Client: The target is a sulfurtransferase TusA family protein from Alphaproteobacteria.

Target sequence: MQYRFGTSSKESSIVENIADQFLDITSLVCPMTFVRTKLAIERLNSGQTLEVRMNYGEPSRNVPASLREHGYIVADLQPENPASPDGVQRLLVKKP

Starting binder: EKKFLKKLLKKKKKLSKKELIYELKKLFKKYLGDDDNEEYQEILEEFFEQLTEEELDKIINDPDLVKTFIKQLKKTIKKKIKRRKKN

Computed backbone of the complex, before any changes:
């Protein structure tokens, strides 16, 4: 997966699509989605990345917003299947 | 010296899952105010039981995470109570 970070996005759209860690939260609901994601990021070293797989809807609205509020560097959401824009979402998060 | 270290280690691992849930319920009660009732407490317990001891410990010891957790959980519980009343 290729990711973009905001409007000042790096031309690093070819940045390695392999995150340092992976988390699937599609089996979870609020607030577990955010809690487990934050705990997973806390296990990272500064500068490392986590890729998160989440359901479309409340999780894809809540988790990125909450992570940004907590000071993490959060890429734009990407649908896992481009043909299903409202399907499962992928997110890349970087620990500052 | 050994007694001091035992006290530190005991403090870090002293709370069981049930004790952590009790402390989180007490903390949550402080934020619930007038909304606190038996139905709320039952739903809180159900949610806390889903978490592991390690997760509960990390939540209670991280002030920023506690605030977000309580805020989001309160919202979720309100939705669940509304569905029960309409059904």
């Amino acid at each position: 997966m290729q990711y973009r970070f905001g409007t000042s996005s790096k031309e690093s759209s070819i940045v390695e699509n392999i995150a340092d860690q992976f988390l699937d939260i599609t089996s979870l609901v609020c607030p577990m989605t955010f809690v487990r994601t934050k705990l997973a990021i806390e296990r990272l070293n500064s500068g490392q990345t986590l890729e998160v797989r989440m359901n479309y809807g409340e999780p894809s609205r809540n988790v990125p917003a909450s992570l940004r509020e907590h000071g993490y560097i959060v890429a734009d959401l990407q649908p896992e299947n481009p043909a299903s824009p409202d399907g499962v979402q992928r997110l890349l998060v970087k620990k500052p | 010296e050994k007694k001091f270290l035992k006290k530190l280690l005991k403090k870090k691992k002293k709370l069981s899952k049930k004790e952590l849930i009790y402390e989180l319920k007490k903390l949550f009660k402080k934020y619930l105010g007038d909304d606190d009732n038996e139905e709320y407490q039952e739903i809180l317990e159900e949610f806390f039981e889903q978490l592991t001891e390690e997760e509960l410990d990390k939540i209670i010891n991280d002030p920023d995470l506690v605030k977000t957790f309580i805020k989001q959980l309160k919202k979720t519980i309100k939705k669940k109570i509304k569905r029960r009343k309409k059904n």

Consultant: All the structures and binding effects discussed here are computed, and none is measured.

Client: What do D62H and F69L do to the binder?

Consultant: Predicted affinity falls sharply. In the parent sequence, loop residue D62 forms a salt bridge with target K38, and F69 in helix 5 rests against target P31 and V35. Histidine gives up the negative charge and leucine the broad ring. The mutant has no reliable placement, so either loss could be responsible.

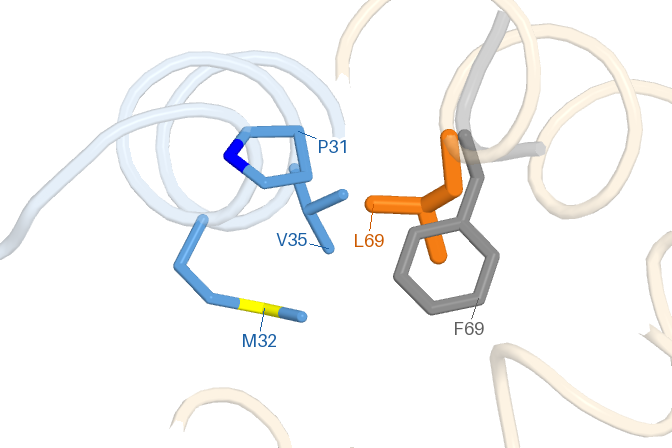
F69L near target P31, M32 and V35, with the old side chain gray, the new one orange and target residues blue. Throughout, dashed lines are the polar contacts of just the one model drawn; some don't hold up in repeat predictions, and the text doesn't count them.

Client: What about Q50M, L65F and K75Q?

Consultant: Predicted binding is improved, and this becomes the parent sequence. In helix 5, L65 touches target F34 and K38, while the larger phenylalanine also reaches V35 and L39, plausibly covering more hydrophobic surface. M50 in helix 3 stays against target M32 and adds a backbone hydrogen bond to R36. Position 75 remains off the interface. No single mutation can claim the gain.

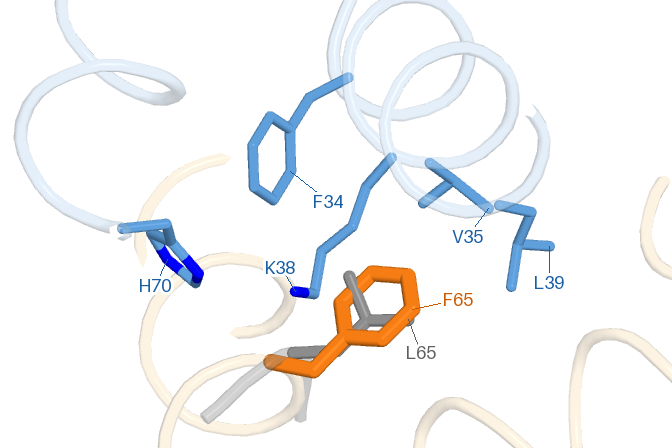
L65F beside target F34, V35, K38 and L39.

Client: And D64L with K80I?

Consultant: Predicted affinity increases, so both are kept. D64 in helix 5 only grazes target H70, whereas leucine settles against it, offering the ring a nonpolar surface. Position 80 has no lasting contact either way. Binder F47 also gains target V29 and binder E54 pairs with target R43, so small shifts elsewhere may contribute.

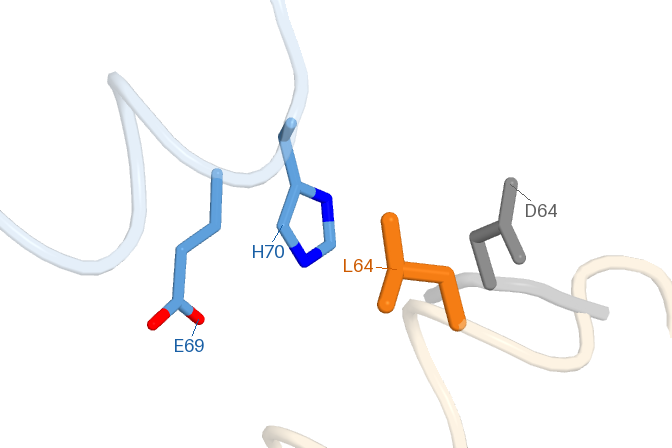
D64L beside target E69 and H70.

Client: How do I59L, F65I and Q72L fare?

Consultant: They make a much poorer predicted binder. Position 59 in helix 4 nearly loses target V35, and I65 retains only K38 of the patch that phenylalanine covers. L72 in helix 5 touches more target residues than glutamine but cannot hydrogen bond to S66. Staying hydrophobic is apparently no substitute for shape.

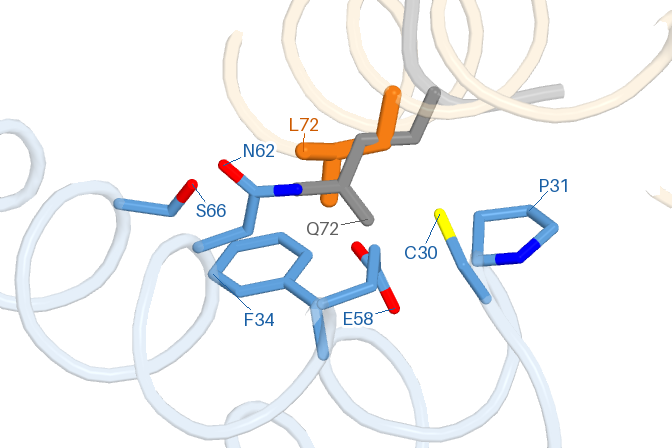
Q72L among target C30, P31, F34, N62 and S66.

Client: What happens with K2S, L44Q and R83E?

Consultant: Predicted affinity rises, and all three join the parent sequence. These positions, in helices 1, 3 and 5, have no persistent target contact before or after. Binder D62 regains its salt bridge with target K38 while binder E54 loses its own with R43. The contacts do not really explain the gain.

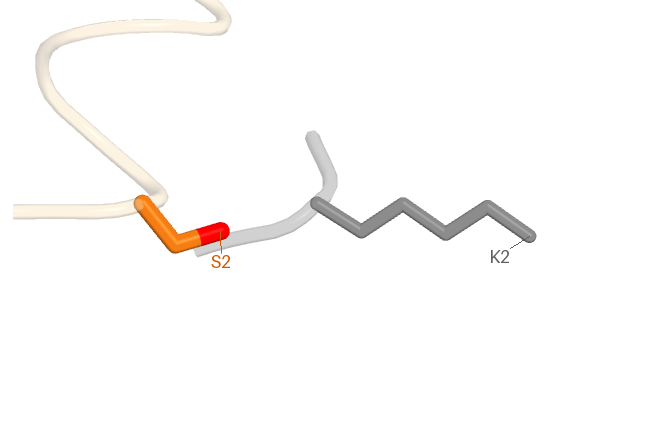
K2S, with the old binder laid onto the new pose and no target residue close enough to draw.

Client: Suppose we make F47L, F48L and K79R.

Consultant: Predicted binding is greatly reduced, with no convincing complex. F47 in helix 3 normally covers target V29, P31 and M32, which leucine may be too small to do. F48 lies off the interface but could support the fold. K79, in helix 5, pairs with target E58, and arginine preserves that charge.

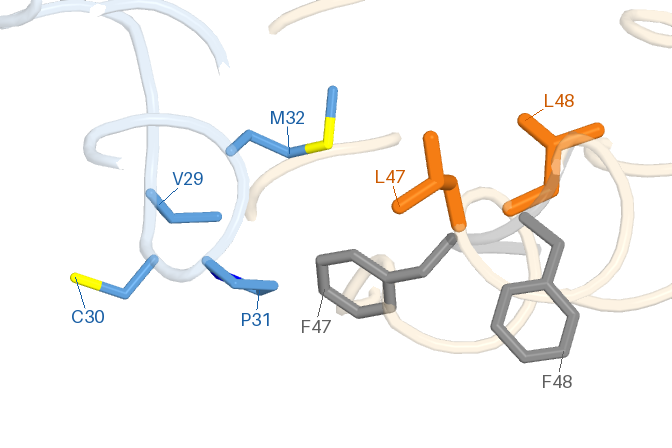
F47L and F48L near target V29, C30, P31 and M32.

Client: What of L51Y and F65E?

Consultant: They are expected to hurt badly. In the loop, Y51 keeps leucine's contact with target M32, hydrogen bonds to its backbone and reaches V35. E65 forms a salt bridge with target K38 but abandons F34, V35 and L39. The new polar bonds probably cannot repay that lost hydrophobic cover.

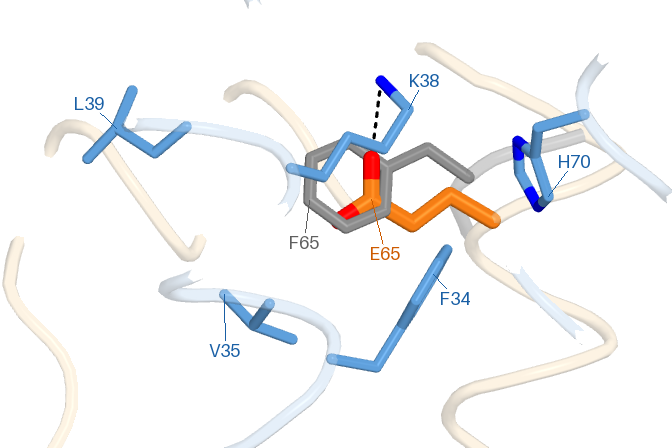
F65E facing target F34, V35, K38 and L39.

Client: And K71R together with K79R?

Consultant: Predicted binding is essentially unchanged, so the parent sequence stays. R71 in helix 5 gains a salt bridge with target E69, and R79 maintains the one with target E58, but binder D62 loses K38. This suggests the phenylalanine mutations caused the earlier drop involving K79R.

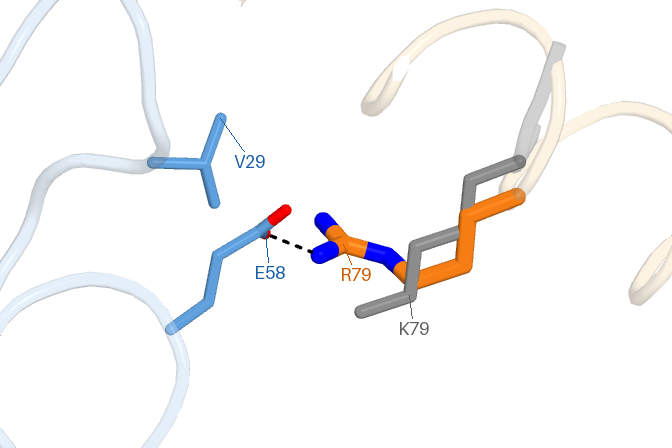
K79R near target V29 and E58.

Client: How about L51R, E55L and F69H?

Consultant: Predicted affinity decreases steeply, and the binder's position becomes uncertain. L51R puts a charge where leucine meets target M32. E55L, in helix 4, removes the acid that pairs with target R36. F69H offers a more polar ring to target P31 and V35. Each is a plausible mismatch.

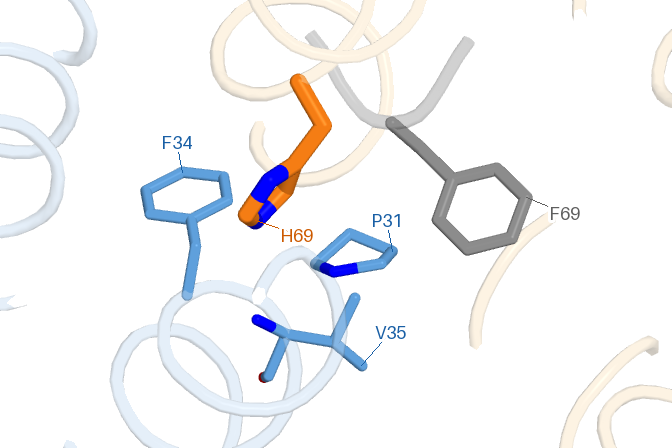
F69H laid onto the earlier design's pose, near target P31, F34 and V35.

Client: What do E55R, F65N and K79R give?

Consultant: A far poorer predicted binder, which docks differently. R55 leaves target R36 and L39 for C30, N65 loses the hydrophobic patch entirely, and R79 only brushes target S27. Repulsion from R36 and the missing aromatic ring could both unseat it.

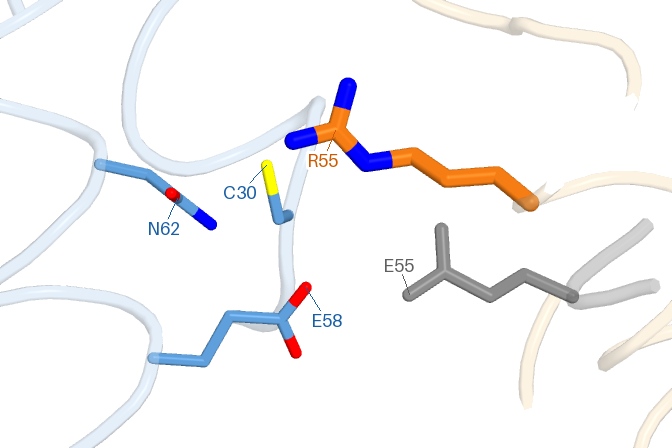
E55R near target C30, E58 and N62, with the old binder laid onto the new pose.

Client: What about K58E, L64F and Q72R?

Consultant: Predicted affinity falls, despite added contacts. Binder E58 in helix 4 keeps target L39 and pairs with R43. F64 extends from target H70 to E69, and R72 retains glutamine's contacts while adding target N62. Binder K79 does lose its salt bridge with target E58, but the cause of the decline is unclear.

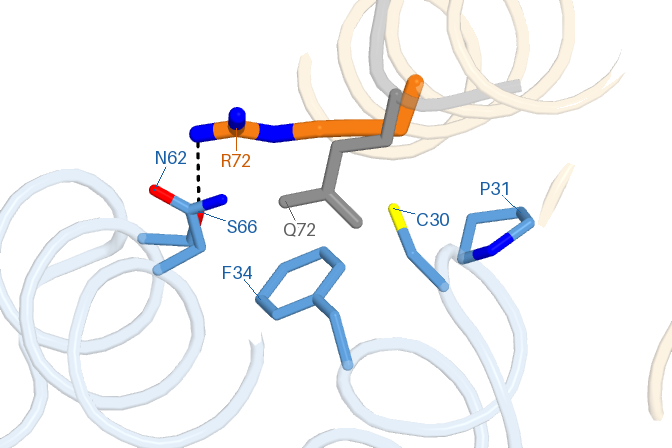
Q72R among target C30, P31, F34, N62 and S66.

Client: And L64K, F69V and T76V?

Consultant: These are expected to hurt. K64 still meets target H70 and hydrogen bonds to the backbone of target E69, but the small V69 scarcely reaches target P31 and V35. V76 in helix 5 stays beside target C30 without threonine's hydroxyl to bond to its backbone. Those two losses seem the likeliest causes.

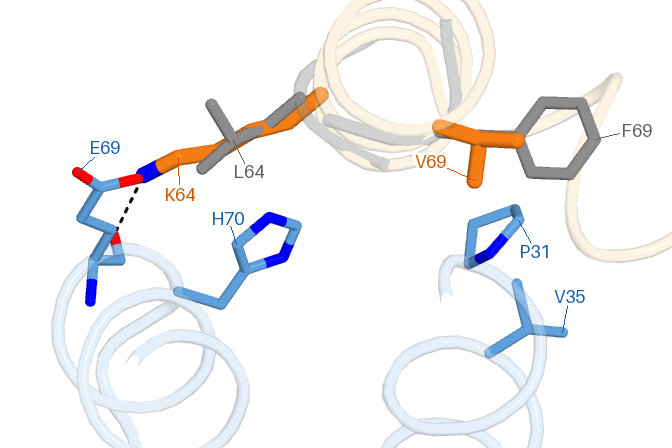
L64K and F69V with target P31, V35, E69 and H70.

Client: How does a mutant with M50R, L64I and L73Q compare?

Consultant: Its predicted binding is reduced. R50 gives up target M32 and skims the like-charged R36. I64 still touches target H70, and Q73 in helix 5 still touches target P31, though with a polar side chain. Binder F65 also loses target L39. Poorer hydrophobic matching may underlie the decline.

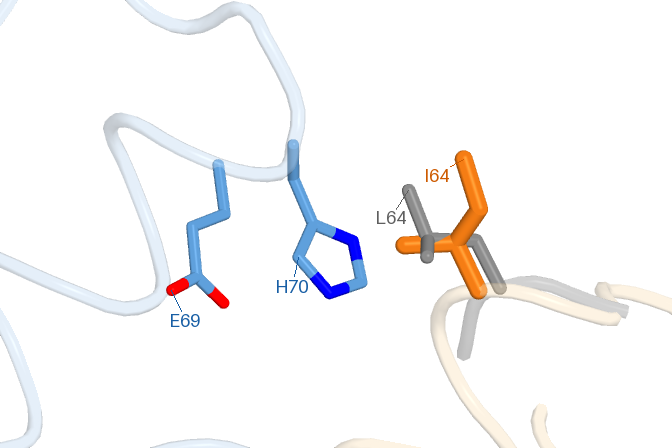
L64I beside target E69 and H70.

Client: What follows from F47D, L64Q and F69Q?

Consultant: Predicted affinity falls a long way, and no dependable binding mode emerges. Both rings flanking target P31 become polar groups, as does the leucine against target H70. Burying an aspartate against target V29, P31 and M32 would probably be especially costly.

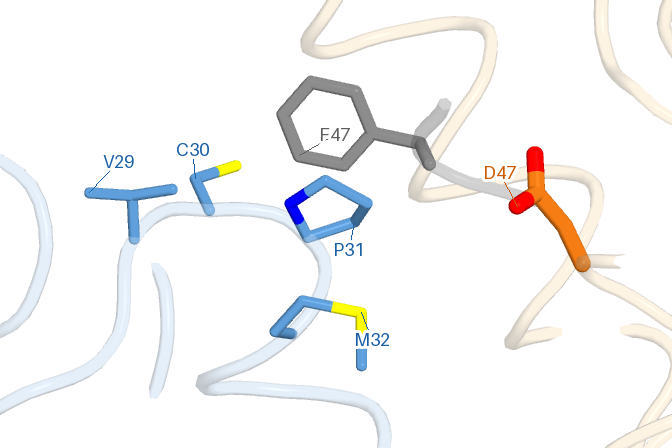
F47D laid onto the earlier design's pose, near target V29, C30, P31 and M32.

Client: And F47I, E55K and F69Y?

Consultant: Predicted binding is strongly reduced, and the binder shifts. I47 moves from target V29, P31 and M32 to V35. K55 loses the R36 salt bridge and only grazes target P31, while Y69 keeps P31 but trades V35 for M32. With the other two mutations present, tyrosine's own effect is unknown.

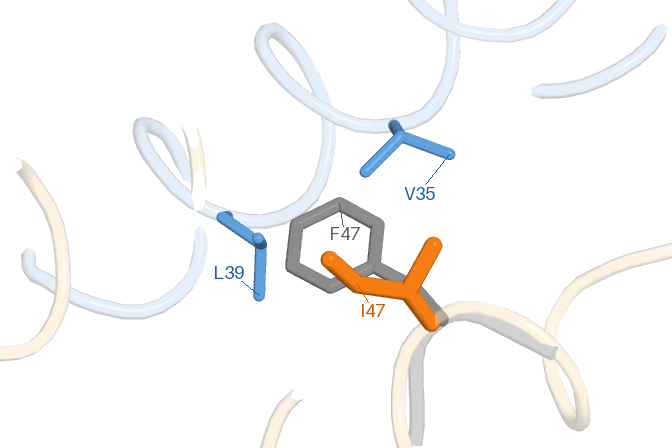
F47I near target V35 and L39, with the old binder laid onto the new pose.

Client: What about D62E, F69M and L73F?

Consultant: This is a much poorer predicted binder, with no trustworthy placement. Glutamate lengthens the acid facing target K38, methionine replaces the rigid ring over target P31 and V35, and F73 adds bulk beside P31. Charge and hydrophobicity are preserved, so geometry is the likely problem.

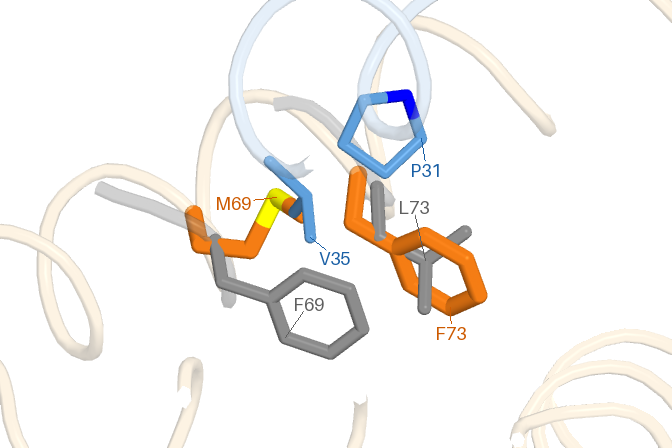
F69M and L73F laid onto the earlier design's pose, near target P31 and V35.

Client: How do E55R, K58R and T76D turn out?

Consultant: Predicted affinity decreases greatly as the binder reorients. Both arginines leave target L39 and pair with target E58, and D76 moves from target C30 to L28. Aspartate cannot donate threonine's hydrogen bond, and R55 would repel target R36, which may explain the move.

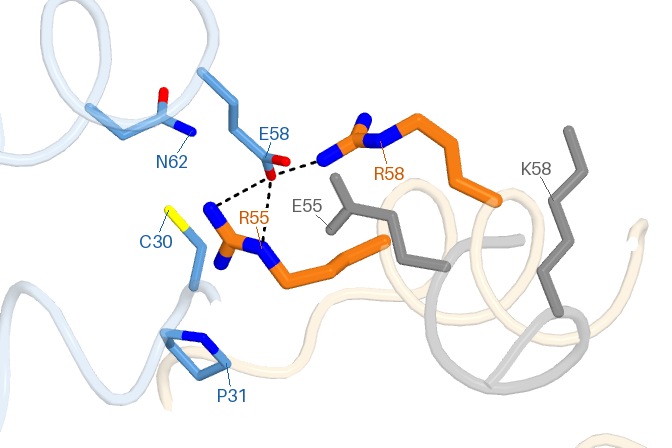
E55R and K58R near target C30, P31, E58 and N62, with the old binder laid onto the new pose.

Client: And I59L, L64K and F69W?

Consultant: They are expected to hurt severely. The binder sits differently, with L59 off target V35 and K64 off target H70. W69 lies against target V29 and M32 instead of P31 and V35, perhaps because tryptophan is too bulky for the original spot.

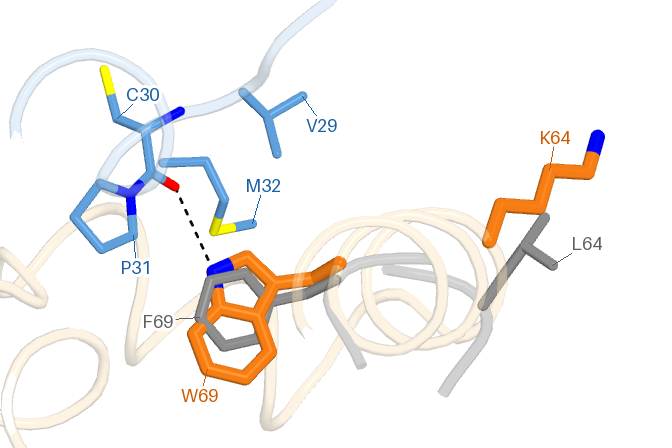
F69W and L64K with target V29, C30, P31 and M32, the old binder laid onto the new pose.

Client: What do F69R, L73F and T76S do?

Consultant: Predicted affinity falls heavily, in an altered orientation. R69 merely brushes target V29 and M32, while F73 takes over P31 and V35. S76 loses target C30 and grazes L39. The hydrophobic patch seems to favor a ring over a charge, but supplying one from position 73 does not rescue this mutant.

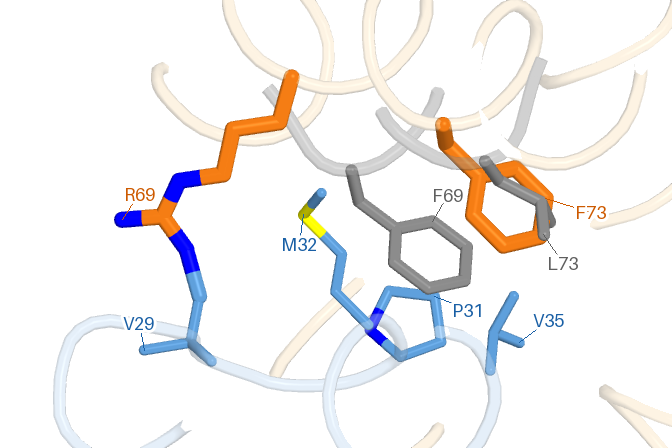
F69R and L73F with target V29, P31, M32 and V35, the old binder laid onto the new pose.

Client: Which design is best overall?

Consultant: The parent sequence carrying K2S, L44Q, Q50M, D64L, L65F, K75Q, K80I and R83E. It is a far better predicted binder than the start, with a confidently modelled interface.

Final sequence: ESKFLKKLLKKKKKLSKKELIYELKKLFKKYLGDDDNEEYQEIQEEFFEMLTEEELDKIINDPLFVKTFIKQLKQTIKKIIKERKKN

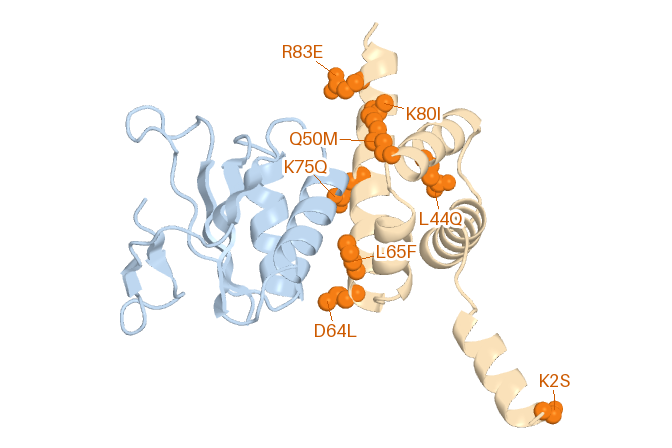
The final complex, with the target pale blue, the binder pale orange and side chains that differ from the start as orange spheres.

Client: So what does this target want from a binder?

Consultant: The predictions favor close hydrophobic cover, led by binder F47 over target V29, P31 and M32, binder F69 over P31 and V35, and binder F65 over F34, V35, K38 and L39. Nonpolar binder residues complete it: M50 and L51 against target M32, I59 against V35, L73 against P31, and L64 against H70.

Around that core, they favor binder acids at 55 and 62 for target R36 and K38, and lysine or arginine at 79 for target E58. Binder T68, Q72 and T76 supply hydrogen bonds to target H70, S66 and the C30 backbone, respectively.

They disfavor a positive charge at binder position 55, polar residues in the core, and replacing any of the three interface phenylalanines, even conservatively. Extra salt bridges do not appear to make up for lost hydrophobic fit. Because the mutations come in groups, these preferences are inferred from recurring patterns.